# A nanobody against thioredoxin domain-containing protein 9

The target is thioredoxin domain-containing protein 9 from Sophophora.

Target sequence: MEMELDHLDDLKVLREQRLHEMKELNNKKQEWLKCGHGTYTELAGEKEFFETSKKSNNIVIHFYCDGNERCRIVDMHLMILASKHVETKFCKLNADKSPFLTSRLRIVVMPTIALVKDSKVEGFIVGFTNLGNCDDFSTEMLEWRIGQSGAIDYNGDLMQPPEGKRKPCQID

Starting nanobody sequence: EVQLVESGGGLVQAGGSLRLSCVASGINIDGASMAWYRQPPGNERDWVATIMETLTVYADSVKGRFTVSRDNAKNTLYLQMNSLEPEDTATYYCWDDPNRIWGQGTLVTVSS

All structures here are computed rather than measured, so every effect on binding is a prediction.

## CDR3 and the target's R104

Step 1 is D97Y, in the binder's CDR3, where D97 forms a salt bridge with the target's R104. With this substitution, the nanobody is predicted to bind much less strongly. The variant cannot be placed reliably on the target, perhaps because tyrosine removes the negative charge while adding a bulky ring. The starting design remains the current lead.

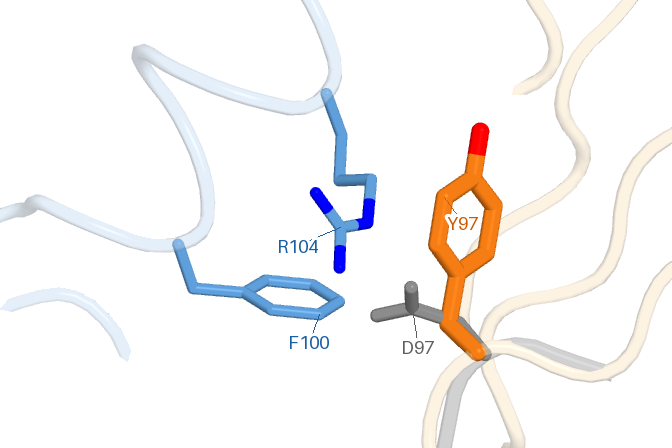
D97Y laid onto the earlier design's pose near target F100 and R104, with the old side chain gray, the new one orange and target residues blue. Here and below, any dashes link polar atoms that lie close in one sampled model; only those that persist from model to model count as bonds in the text.

Step 2, D97E, lengthens the acid paired with the target's R104 by one methylene. As far as predicted binding goes, D97E is highly detrimental. No dependable complex emerges. Since the charge is preserved, the reach and shape of the side chain probably matter too.

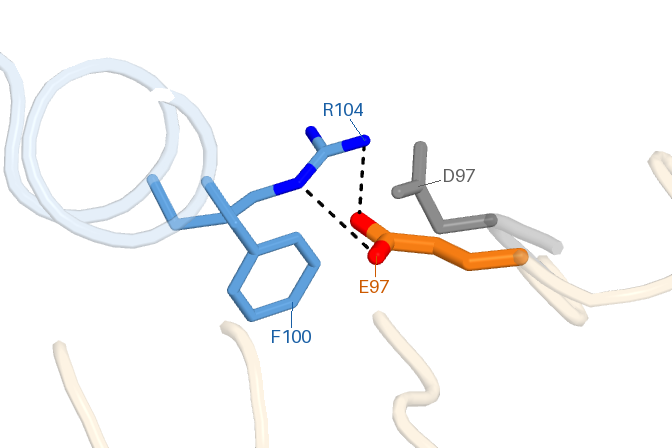
D97E beside target F100 and R104.

## CDR2 and neighboring CDR1

Step 3 is M52I+E53D+T54V, all in CDR2. Binder M52 rests against target F50, F100 and R104, and E53 forms a salt bridge with target K54. Binder T54 hydrogen-bonds to target S53 and touches K54. With this combination, predicted binding improves, and the variant becomes the current lead.

I52 keeps the same neighbors, D53 keeps the salt bridge while also lying against K54, and V54 touches S53 without the hydrogen bond. The shorter acid or the less polar valine may fit better, but no single substitution can be credited.

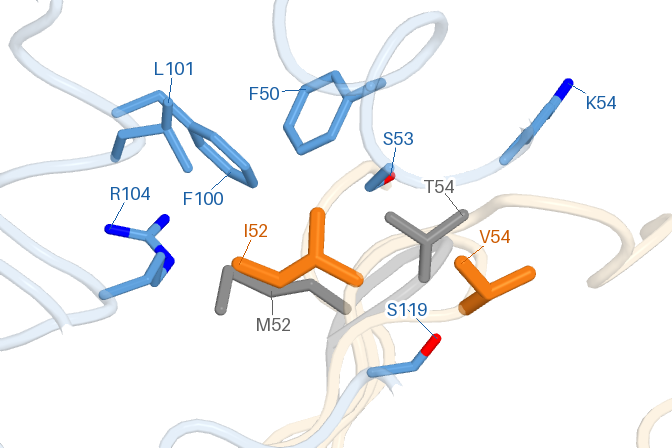
M52I and T54V among target F50, S53, K54, F100 and R104.

Step 4, S33Q, replaces a CDR1 serine that sits against the target's F100. The prediction for S33Q is a large setback. The binder's placement becomes uncertain, possibly because a long polar side chain has too little room beside the aromatic ring.

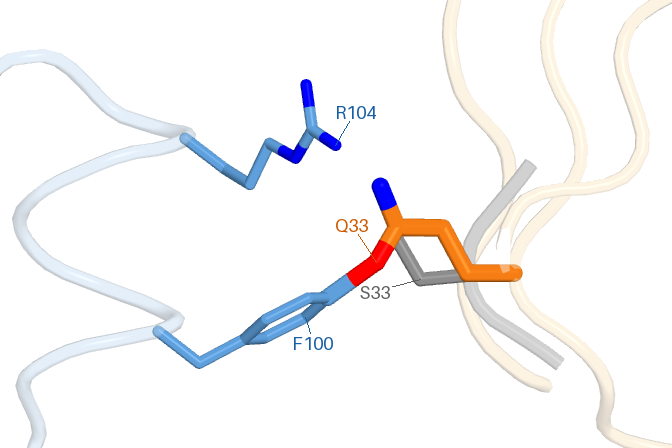
S33Q near target F100 and R104.

Step 5 is D30S, at a CDR1 position with no persistent target contact. Edited this way, the binder is expected to bind about as strongly. S30 also stays clear of the target, which would explain why losing this charge matters little. The current lead keeps D30.

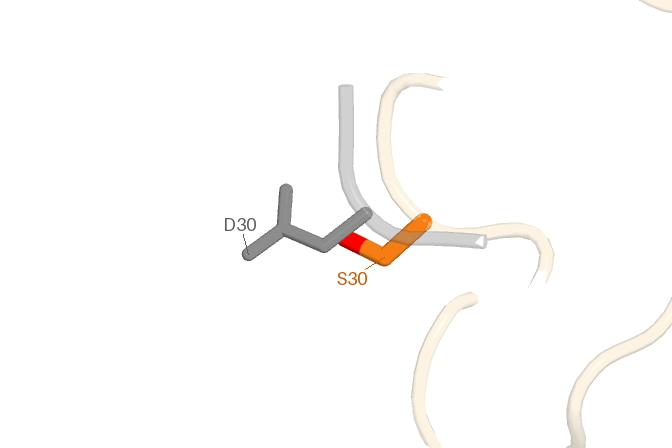
D30S, with no target residue close enough to draw.

Step 6, Y58S, removes a CDR2 ring that leans on the target's K120. For modeled binding, Y58S is beneficial, and it joins the current lead. S58 makes no lasting contact with the target, so no new interaction at this position explains the gain. The tyrosine may have been an awkward fit: a contact is not necessarily a favorable one.

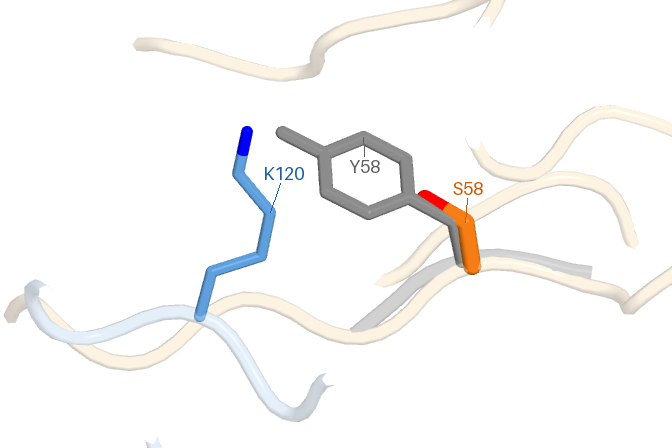
Y58S beside target K120.

## The hydrophobic surface and its polar edges

Step 7 is I52L+V54L+L55P. In the current lead, I52 touches target F50, F100 and R104, V54 touches target S53, and L55 nestles against target F49, V116 and V121. On this combination, the prediction is that binding suffers badly. No convincing arrangement of the complex is found. Proline could distort the backbone beside binder T56, which hydrogen-bonds to the target, but the effects of the substitutions cannot be separated.

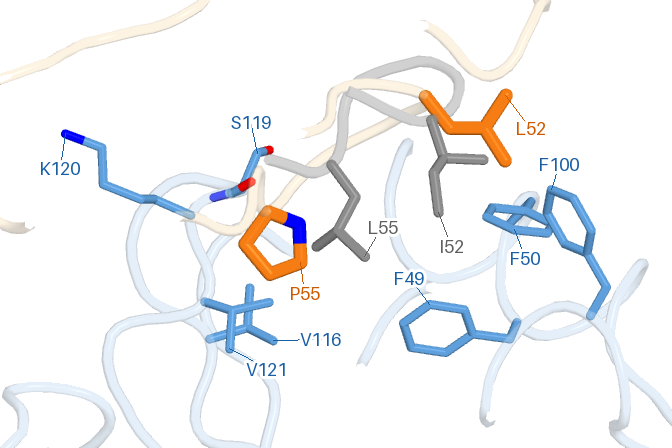
I52L and L55P laid onto the earlier design's pose near target F49, F50, F100, V116 and V121.

Step 8, L55M, changes only the leucine facing target F49, V116 and V121. In summary, L55M is a predicted setback. M55 retains those neighbors and also reaches target L105. A flexible chain may fill this hydrophobic site less snugly than branched leucine and cost more to hold still.

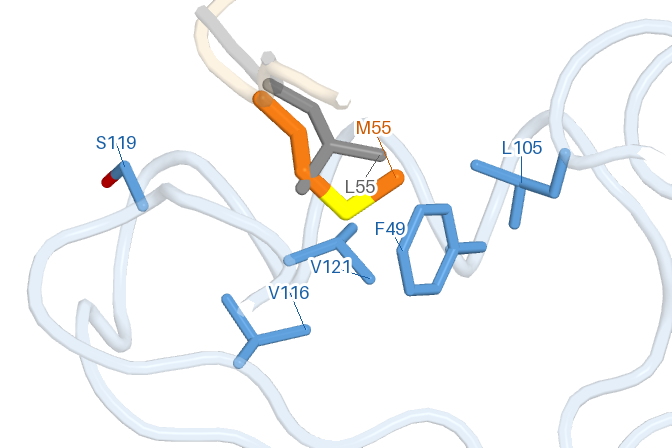
L55M among target F49, L105, V116 and V121.

Step 9 is D97S, replacing the aspartate that both lies against target R104 and pairs with its charge. If the binder carries D97S, it is predicted to bind far less strongly. It has no well-defined position on the target. Serine is small, so loss of the salt bridge is a likelier cause than crowding.

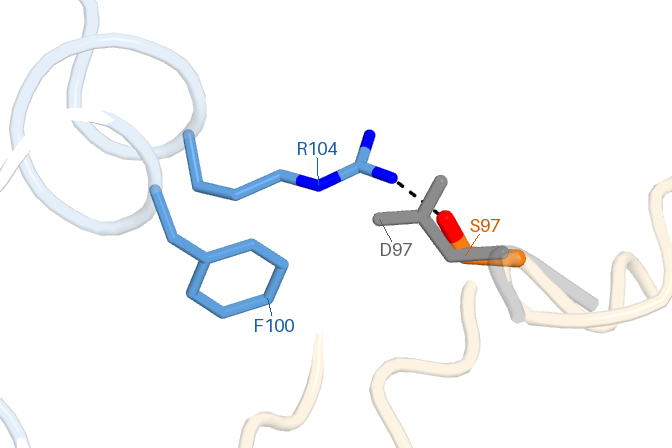
D97S beside target F100 and R104.

Step 10, L55F, puts an aromatic ring where leucine meets target F49, V116 and V121. As far as computed binding goes, L55F is strongly detrimental. F55 keeps these contacts and adds target S53, so lost contacts do not explain the result. As with methionine, shape seems to matter more than hydrophobicity alone, and the rigid ring may be too large.

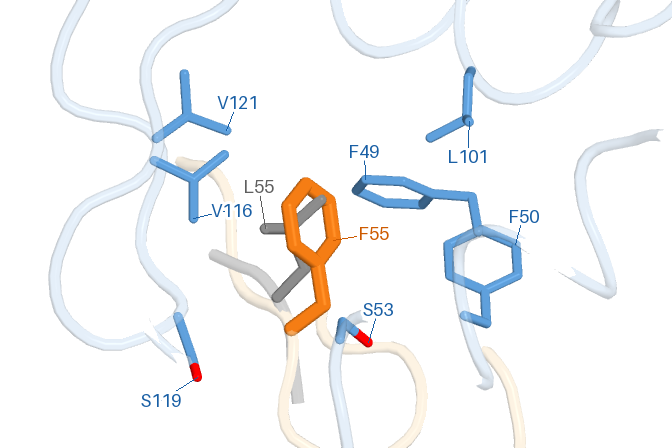
L55F among target F49, S53, V116 and V121.

Step 11 is T56I. The backbone of binder T56 hydrogen-bonds to the backbones of target S119 and V121, much as neighboring strands pair. In the case of T56I, modeled binding suffers. I56 preserves those bonds and adds contact with target K120. The cost therefore seems to lie in the side chain, with the smaller, polar threonine perhaps better suited beside a lysine.

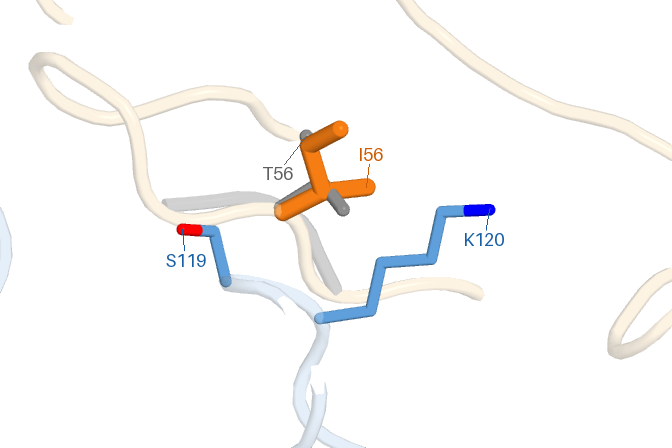
T56I next to target S119 and K120.

Step 12 is S33R+I52P+V57T. Binder S33 touches target F100, I52 touches target F50, F100 and R104, and V57 rests on target L105 and V121. The computed outcome is a major setback. The variant finds no reliable place on the target. Arginine adds bulk, proline restricts the backbone, and threonine brings a hydroxyl to a nonpolar surface, so any of them could contribute.

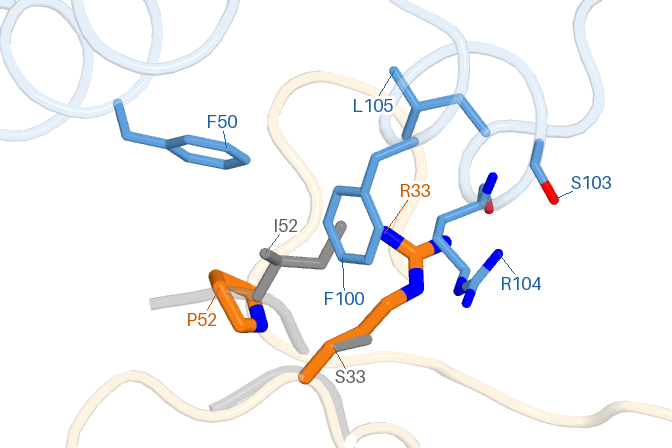
I52P and S33R laid onto the earlier design's pose near target F50, F100, R104 and L105.

## CDR3 and CDR2 along the target's helices

Step 13, P98K, replaces a CDR3 proline that has no consistent target contact. With P98K, the binder is expected to bind less strongly. K98 makes no regular contact either, so contacts leave the result unexplained. Proline may help position the neighboring D97, or a positive charge may be unwelcome in a loop that faces target R104.

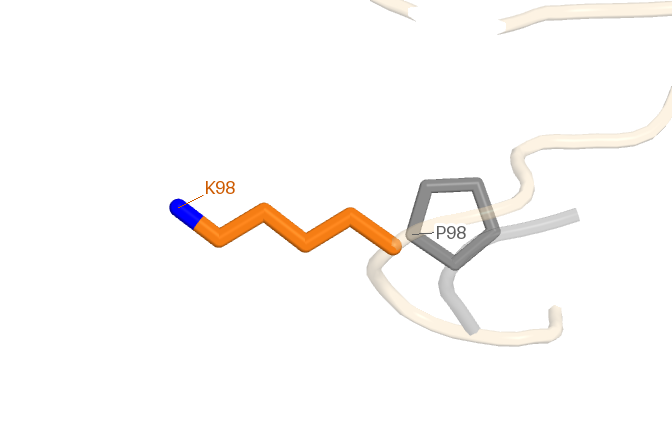
P98K, with no target residue near enough to show.

Step 14, D97T, puts a neutral, branched residue in place of the acid paired with target R104. For predicted binding, D97T is severely detrimental. T97 only grazes target F100 and R104. Threonine is close to aspartate in size, which again points to the missing charge.

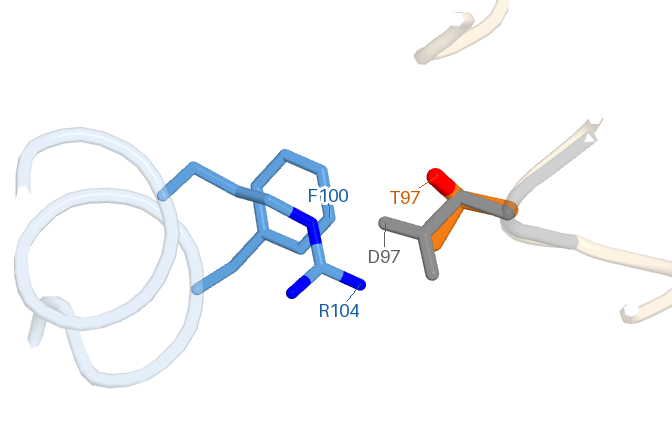
D97T near target F100 and R104.

Step 15, I52M, restores the starting residue where isoleucine touches target F50, F100 and R104. On the matter of I52M, predicted binding improves, and this variant becomes the current lead. M52 keeps those contacts and extends to target L101 and L105, while binder V54 gains contact with target K54.

The longer, unbranched methionine probably reaches further into this hydrophobic patch. This suggests that the gain in step 3 comes from E53D, T54V or both, although the lead has also acquired Y58S since then.

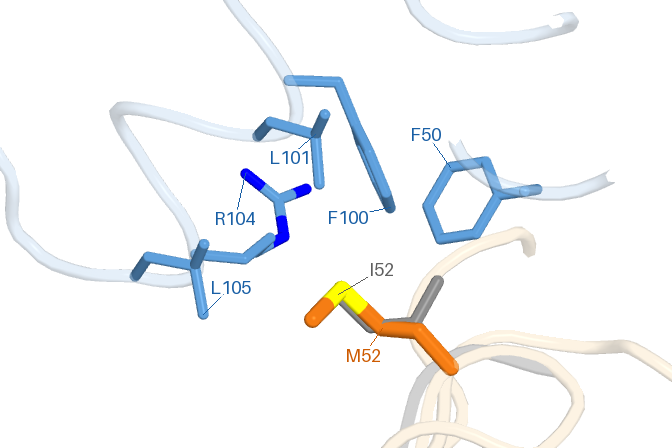
I52M among target F50, F100, L101, R104 and L105.

Step 16 is D53E+T56D+D97S. Binder D53 and D97 form salt bridges with target K54 and R104 respectively, and T56 pairs through its backbone with target S119 and V121. In summary, the combination is a large predicted setback. No trustworthy complex results. D97S alone is very damaging in step 9 and may be enough here, so little can be concluded about the other two.

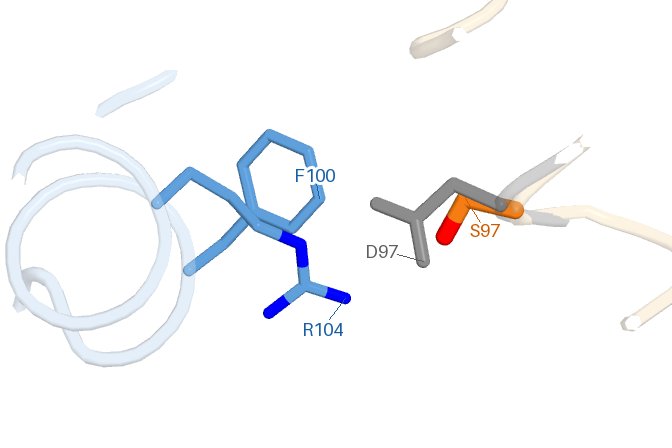
D97S laid onto the earlier design's pose beside target F100 and R104.

Step 17, D97K, reverses the charge on the binder's side of the salt bridge to target R104. If edited this way, the binder is predicted to bind much less strongly. K97 lies against R104, bringing like charges together, and binder M52 loses contact with target L105. Repulsion has probably replaced attraction and may unsettle the nearby packing.

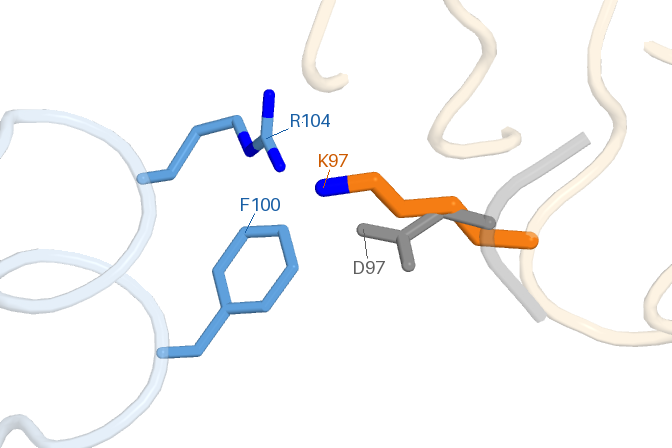
D97K beside target F100 and R104.

Step 18, D53T, removes the acid paired with target K54. As far as modeled binding goes, D53T is highly detrimental. The binder's orientation is no longer well determined, plausibly because threonine cannot maintain the salt bridge that either acid can form.

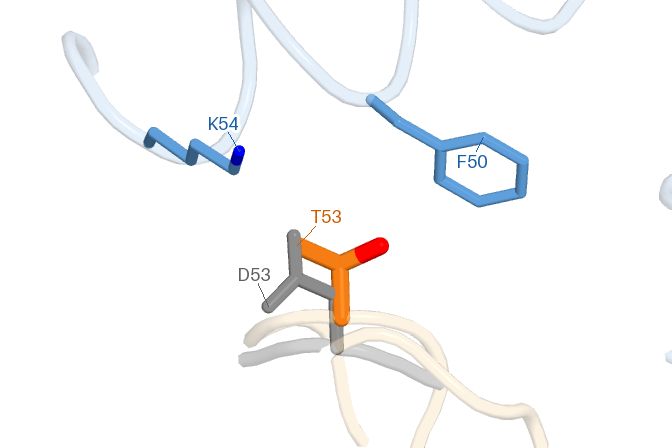
D53T near target F50 and K54.

## The interface as a whole

The best design is the lead from step 15, which differs from the start by E53D+T54V+Y58S. It is predicted to bind far better than the starting nanobody, and its interface is modeled with confidence.

Final sequence: EVQLVESGGGLVQAGGSLRLSCVASGINIDGASMAWYRQPPGNERDWVATIMDVLTVSADSVKGRFTVSRDNAKNTLYLQMNSLEPEDTATYYCWDDPNRIWGQGTLVTVSS

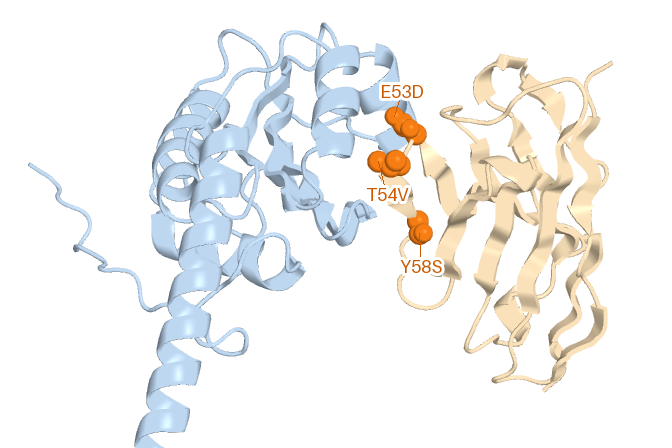
The final complex, with the target pale blue, the binder pale orange and the side chains changed by E53D+T54V+Y58S as orange spheres.

The predictions favor a binder with closely fitted hydrophobic residues in CDR2. Methionine at 52 reaches target F50, F100, L101 and L105, and leucine at 55 fits against target F49, V116 and V121. Threonine is preferred to isoleucine at 56, where the backbone pairs with target S119 and V121.

They also favor acids opposite the target's positive charges: D53 for K54 and D97 for R104. At 97, every replacement tried fares far worse, even glutamate. Small serines are preferred to the alternatives tried at 33 and 58.

Other contacts are not tested individually. Binder V54 touches target K54, and V57 covers target L105 and V121. In the framework, W47 rests on target R106 and K63 hydrogen-bonds to the backbone of target E122.

On these predictions, avoid removing either acid, enlarging S33, replacing L55 with methionine or phenylalanine, or exchanging P98 for lysine. Proline at 52 or 55 is also suspect, though each appears only alongside other substitutions.